Side-chain edits in a minibinder against a Roseivivax marinus DUF4170 domain

The binder covered a largely hydrophobic patch of strands, bordered by loops, on the DUF4170 domain-containing protein from Roseivivax marinus. All structures and binding effects reported here were predicted by computation, and none was measured.

Target sequence: MQDLHLVFGGELVTPERDEFKDPSDLHVVGVFPTREAGREAWAEWAQKTVDNAHMRYFLVPLGDRVGSGAASA

Starting binder, 87 residues: SILKEVIDTLKKIVEKAEELGGVDTSEFKRKVEEAERKRASKKELLILLLDAFYFLAEVYNENKDHAEEVMELANKAVELHRRLKAN

In silico complex, binder last:
């Protein structure tokens, strides 16, 4: 059984750093039971926002102990 | 209200985790109870919903025989995050 995967994105302070401008204003795309389903969703939204250098999407496996890592990315 | 609906769902997540077992619920339960007591803002609840996804993943990993029930709660939390953010 694979871990759950979370796909989310948001506006970064700067494209060079994974620091969100507003962690309360993230786009949660979904939770997925496989990495492959999550990767497909991630790729779709990354492509939709490719023209905005400040928008970044992430695919995070939720089986690792990252605490609130998604919110503080 | 959407805020009450979010709190109620977070409480259901804690209740399901307690029913299924295998996960320490104390820290997340405390956060949910505090959010209800202080009448947490839209922004605070959006952040708490992010914490809920990590908590649900723990529940999922310890209770793979109940994966569908946990996924249902995860999908509800996604819906509420979207609705709360839009509101």
């Amino acid at each position: 059984m694979q871990d759950l995967h979370l796909v989310f994105g948001g506006e970064l302070v700067t494209p060079e750093r994974d620091e969100f401008k507003d962690p309360s204003d993230l786009h949660v795309v979904g939770v997925f039971p496989t990495r492959e389903a999550g990767r497909e969703a991630w790729a779709e939204w990354a492509q939709k926002t490719v023209d905005n250098a400040h928008m970044r999407y992430f695919l995070v496996p939720l089986g690792d102990r990252v605490g609130s890592g998604a919110a503080s990315a | 209200s959407i805020l009450k609906e979010v709190i109620d769902t977070l409480k259901k997540i804690v209740e399901k985790a307690e029913e299924l077992g295998g996960v320490d619920t104390s820290e997340f339960k405390r956060k949910v109870e505090e959010a209800e007591r202080k009448r947490a803002s839209k922004k605070e609840l959006l952040i708490l919903l992010l914490d809920a996804f990590y908590f649900l993943a723990e529940v999922y990993n310890e209770n793979k025989d109940h994966a569908e029930e946990v996924m249902e709660l995860a999908n509800k939390a996604v819906e509420l995050h979207r609705r709360l953010k839009a509101n």

The starting binder met the target mainly through helices 3 and 4. Its Phe53, Met71, Ala74 and Val78 rested on strands carrying target Leu6, Val28 and Val31, while its Lys43 and Lys85 formed salt bridges with target Asp22 and Asp25. Each design was compared with the parent, meaning the best design up to that point.

The first design combined L56Y in helix 3 with K85M in helix 4 and left predicted affinity about the same. Binder Tyr56 only grazed target Leu4, as the leucine had. Met85 stayed against target Asp25 but gave up the salt bridge and the contact with Leu26, suggesting that this charge pair contributed little. Neither edit was kept.

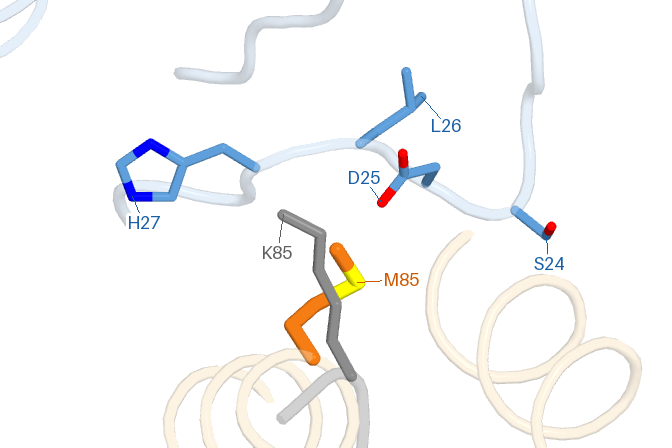
K85M near target Asp25 and Leu26, with the old side chain in gray, the new one in orange and target residues in blue. These views use one predicted model apiece and draw its polar contacts as dashes; a bond that most other predictions lack is treated as absent in the text.

A57L, in helix 3, was predicted to weaken binding. The parent's alanine sat against target Leu4 and Leu62, whereas the leucine variant could not be placed reliably on the target. The space probably could not accommodate a larger side chain, and alanine stayed.

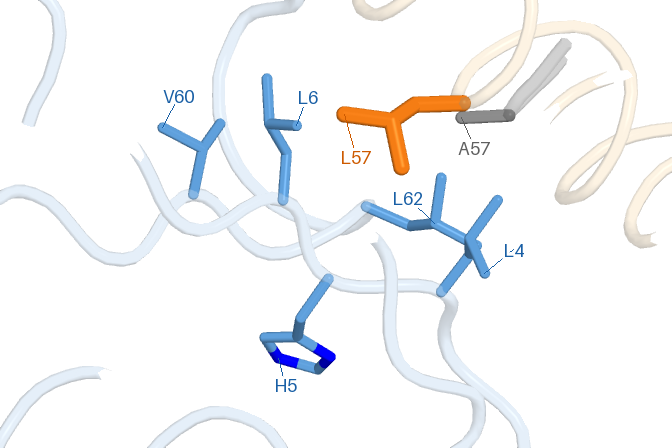
A57L with target Leu4, Leu6 and Leu62.

With L50F, also in helix 3, predicted affinity increased. The binder's leucine had only brushed target Pro23, Leu26 and Val28, but phenylalanine packed against Leu6, Phe8, Leu26, Val28 and Ala73. The larger ring appeared to fill a hydrophobic space that leucine left partly empty. This design became the parent.

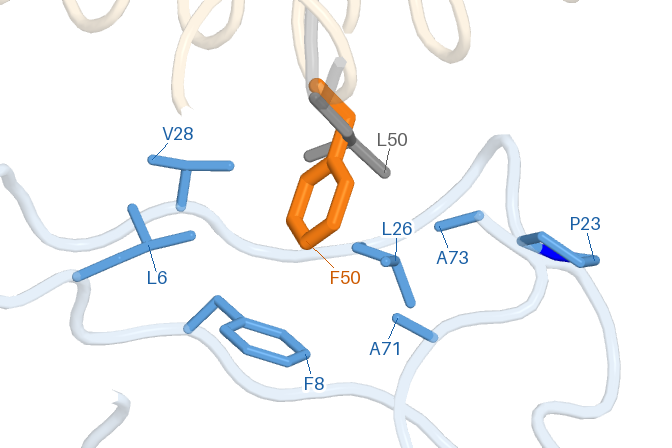
L50F among target Leu6, Phe8, Leu26, Val28 and Ala73.

The helix 3 edit L46N was predicted to impair binding and was dropped. Asparagine replaced a faint contact with target Ser24 by a hydrogen bond to its backbone, and binder Arg82 and Lys85 gained contacts with target Val29 and His27. These additions did not explain the decline.

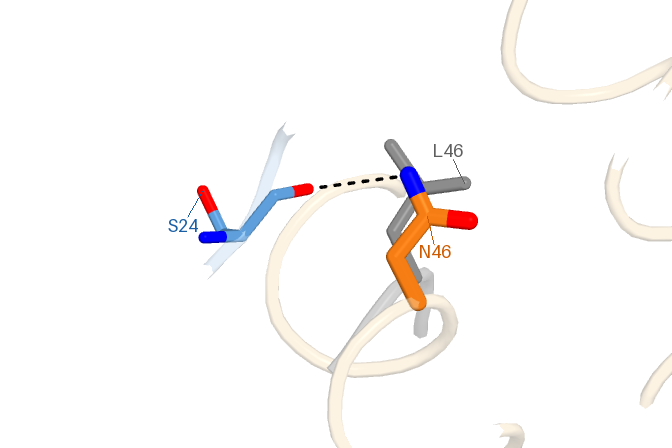
L46N beside target Ser24.

Y60L, near the end of helix 3, lowered predicted affinity. Binder Tyr60 had rested on target Leu4, and with leucine in its place no dependable arrangement of the complex emerged. The ring's reach or broad face may have been needed at this edge, so tyrosine was retained.

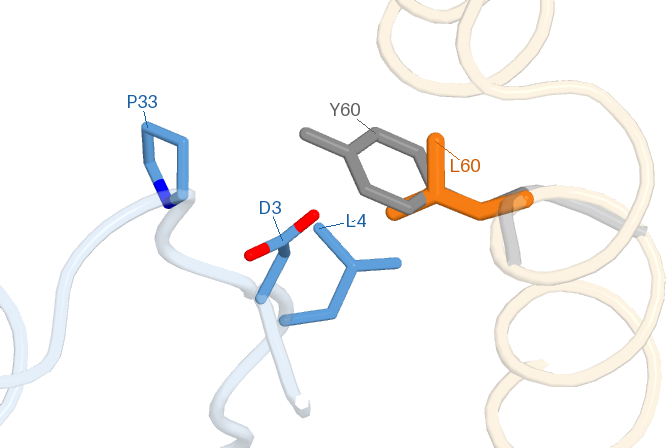
Y60L laid onto the parent's pose, with target Asp3, Leu4 and Pro33.

Y54E, in helix 3, was predicted to strengthen binding greatly. Tyrosine had lain against target Leu62 and Val66, whereas glutamate formed a hydrogen bond to the Gly63 backbone and a salt bridge with Arg65. A flexible polar side chain probably suited this loop, with its exposed backbone, better than a bulky ring did. The edit was carried forward.

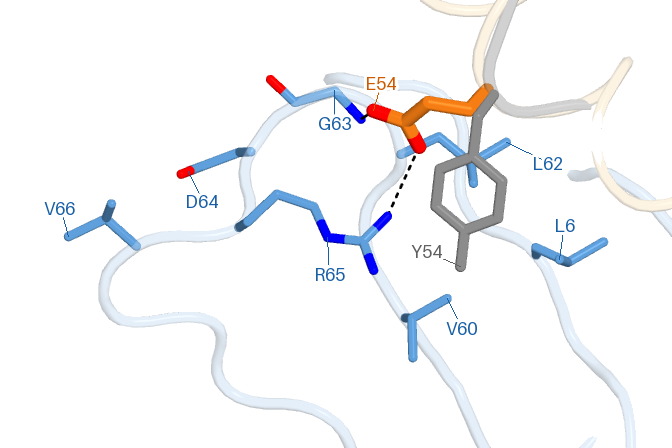
Y54E with target Leu62, Gly63, Arg65 and Val66.

Together, I47L and L49F in helix 3 were predicted to improve binding, and both entered the parent. Binder Leu47 kept the contact with target Ser24 and added Pro23, while position 49 had no lasting target contact before or after. Binder Phe53 gained target Leu62, although Phe50 lost Phe8 and Lys64 lost Met1. Wider coverage of the proline's nonpolar ring may have helped, but neither edit was tested alone.

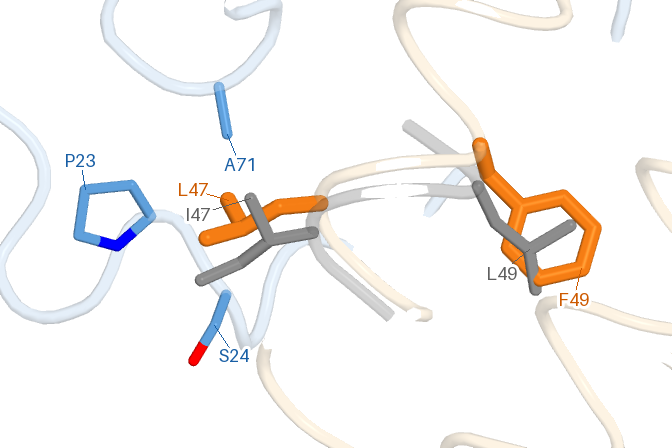
I47L and L49F, with target Pro23, Ser24 and Ala71.

Two charge reversals in helix 3, K43E and E54K, made no appreciable difference to predicted affinity and were not kept. Binder Glu43 still touched target Ser24 but lacked the salt bridge with Asp22. Lys54 lost the glutamate's hydrogen bond to target Gly63 and scarcely reached Leu62. Unless the edits offset each other, the earlier gain at position 54 may have owed more to removing tyrosine than to adding a negative charge.

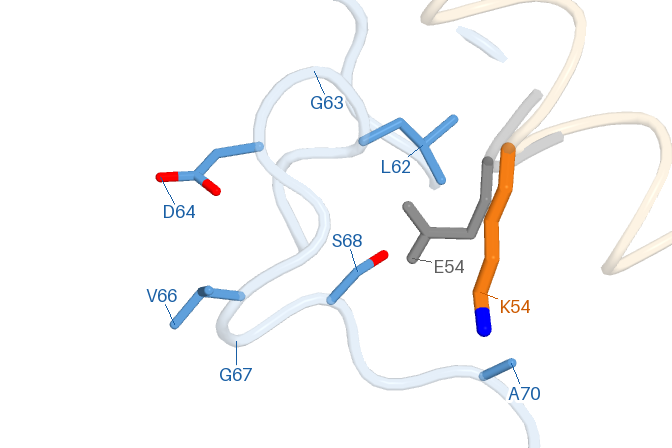
E54K with target Leu62, Gly63 and Asp64.

Predicted affinity held steady with T9Y and L10F in helix 1. Neither position made a persistent contact with the target in either form, so the added rings apparently had nothing on it to cover. The parent was unchanged.

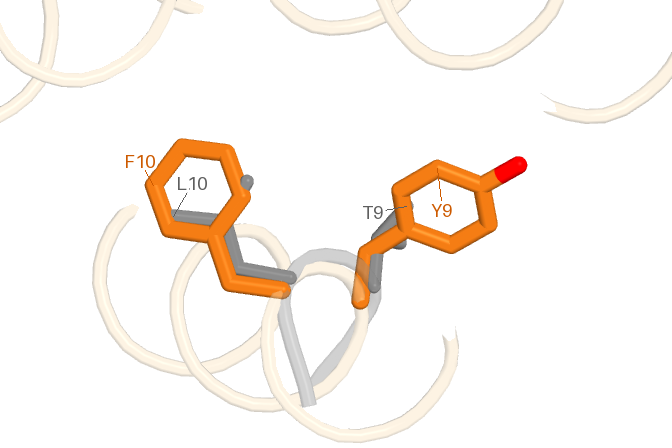
T9Y and L10F, with no target residue close enough to be drawn.

Pairing K43E with L47F in helix 3 had little effect on predicted binding. Binder Phe47 covered the same target residues as leucine, Pro23 and Ser24, and Leu46 lost its contact with Ser24. The salt bridge from binder position 43 to target Asp22 again disappeared without evident cost. Both edits were set aside.

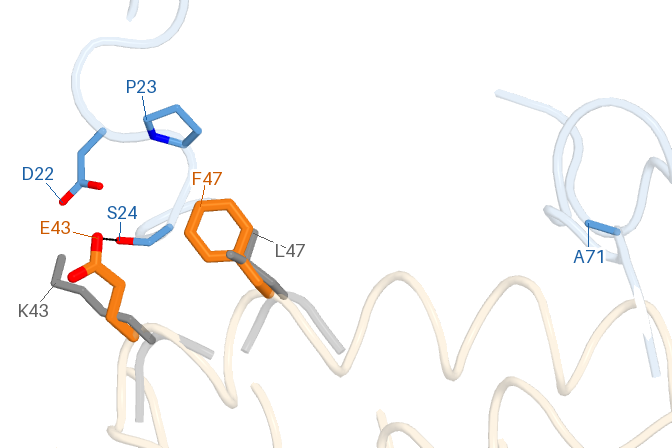
L47F and K43E near target Asp22, Pro23 and Ser24.

A57G in helix 3 and K64E in the following loop jointly increased predicted affinity. Glycine only skimmed target Leu4, Leu62 and Gly63, while binder Glu64 reached target Met1, which the parent's lysine did not steadily contact. Binder Phe50 regained target Phe8, Glu54 added a hydrogen bond to the Asp64 backbone, and Glu58 met Gly63. Removing the methyl group may have let the helix settle closer, consistent with the result for A57L, but the two contributions could not be separated. Both edits were carried forward.

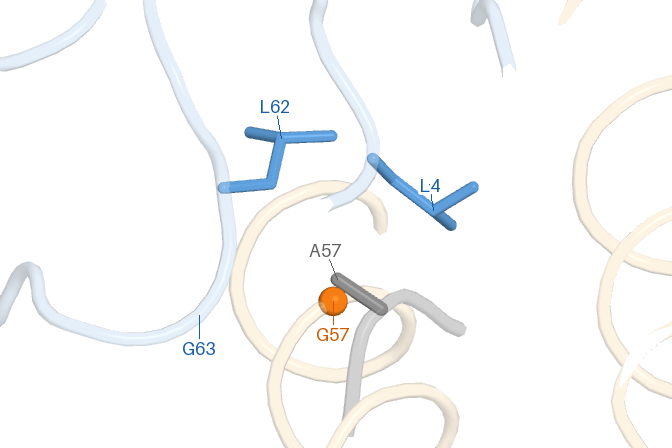
A57G with target Leu4, Leu62 and Gly63.

K31E, in helix 2, left predicted binding essentially unchanged and was not adopted. Neither lysine nor glutamate held a contact with the target, which probably made the charge there unimportant.

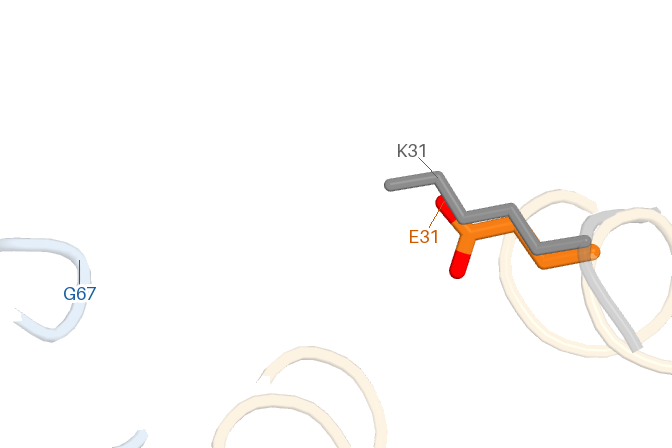
K31E with target Gly67.

The combination of K43Q in helix 3 and M71Y in helix 4 was predicted to weaken binding. Binder Gln43 kept the contact with target Ser24, and Tyr71 added target Leu4 and Phe32 to methionine's Val31 and Pro33. However, binder Phe50 lost target Leu6 and Phe8, touching Val66 instead, and Glu54 lost Leu62. Since position 43 had tolerated glutamate, the bulky tyrosine may have shifted the binder, although no design isolated it. The parent was retained.

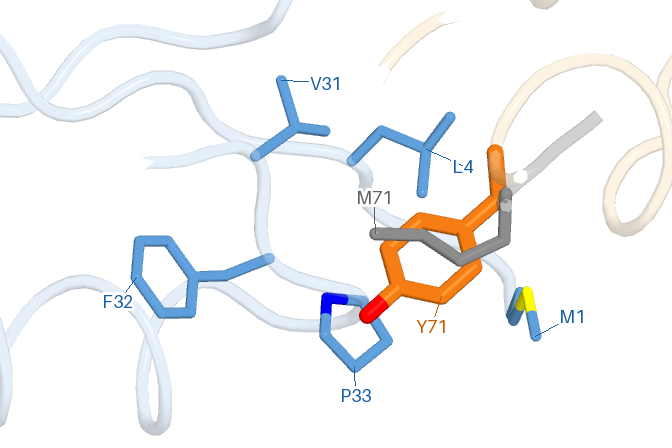
M71Y with target Leu4, Val31, Phe32 and Pro33.

For K85A in helix 4, predicted affinity stayed level. Alanine gave up the lysine's contacts with target Asp25 and Leu26, including the salt bridge. As the design containing K85M had suggested, this peripheral charge pair seemed dispensable, perhaps because water competed for both charges. Lysine stayed in the parent.

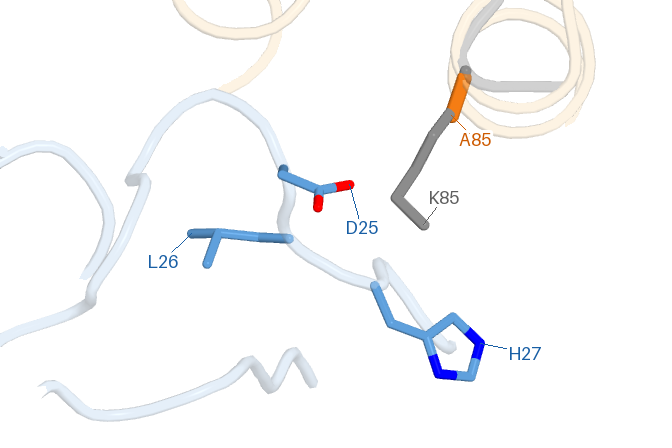
K85A with target Asp25, Leu26 and His27.

L46S, in helix 3, was predicted neither to improve nor to impair binding and was not kept. Serine exchanged leucine's packing against target Ser24 for a hydrogen bond to its backbone. Asparagine had made the same kind of bond in an earlier parent and fared worse, a difference the contacts did not account for.

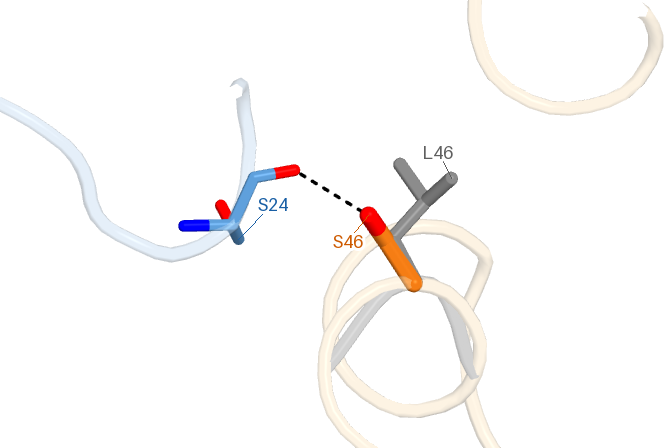
L46S beside target Ser24.

Predicted affinity decreased with F50V in helix 3. Valine lost the ring's contacts with target Leu6, Phe8, Leu26 and Val28 and touched Val66 instead. Binder Glu54 also slipped from target Leu62 and Gly63 toward Val66. The short side chain probably left the hydrophobic space unfilled and allowed the binder to shift, so phenylalanine was retained.

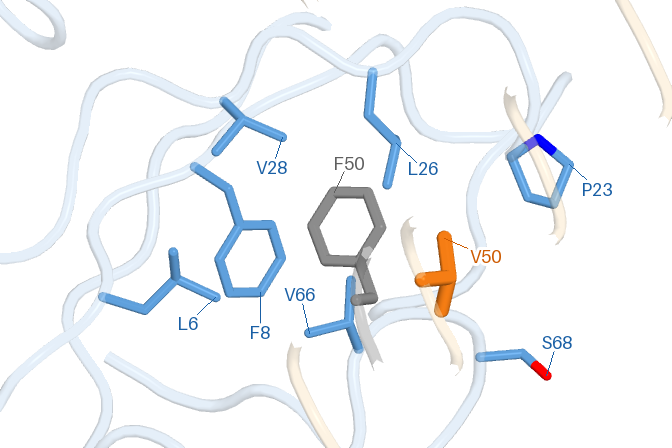
F50V with target Leu6, Phe8, Leu26, Val28 and Val66.

F50E in helix 3, combined with V78L in helix 4, was predicted to impair binding severely, and the position of the binder became uncertain. In the parent, Phe50 occupied the hydrophobic space and Val78 lay on target Val28, Gly30 and Val31. Burying a charge at position 50 was probably costly, and leucine may have crowded the strand, but their effects were not resolved. Neither edit was kept.

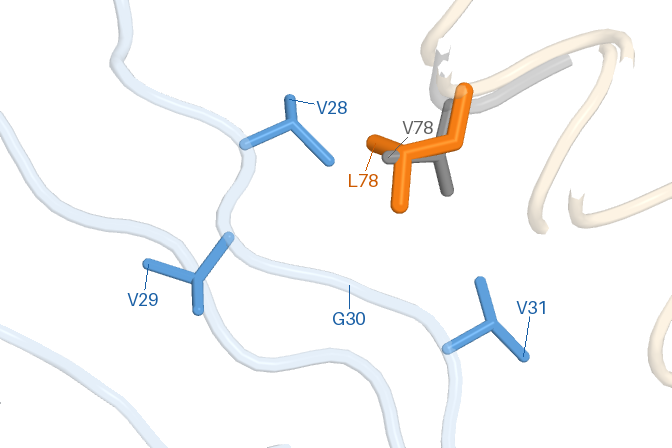
V78L with target Val28, Val29, Gly30 and Val31.

The best design overall carried I47L, L49F, L50F, Y54E, A57G and K64E. It was predicted to bind far more strongly than the starting binder, with a confidently modelled interface.

Final binder: SILKEVIDTLKKIVEKAEELGGVDTSEFKRKVEEAERKRASKKELLLLFFDAFEFLGEVYNENEDHAEEVMELANKAVELHRRLKAN

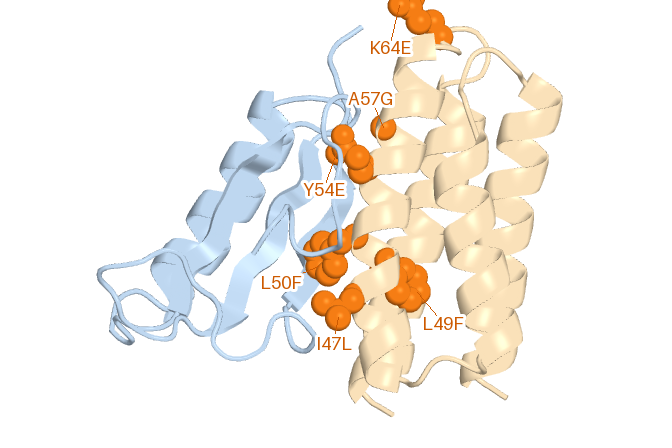
The final complex, with the target in pale blue, the binder in pale orange and side chains that differ from the start as orange spheres.

The predictions favored a hydrophobic center, with a large aromatic side chain at binder position 50 against target Leu6, Phe8, Leu26 and Val28. Binder Phe53, Met71, Ala74 and Val78 extended this surface across target Val31, although none was edited alone. Around the center, the predictions favored a flexible polar residue at position 54 facing the target loop from Leu62 to Arg65, a very small residue at 57, and tyrosine over leucine at 60 against target Leu4. Binder Leu47 on target Pro23 and Glu64 on target Met1 each arrived as part of a favorable pair.

The predictions disfavored a smaller or charged residue at binder position 50, added bulk at 57, asparagine at 46 and, less certainly, larger side chains at 71 and 78. Salt bridges to target Asp22 and Asp25 appeared optional, and the edits in helices 1 and 2 brought no predicted benefit.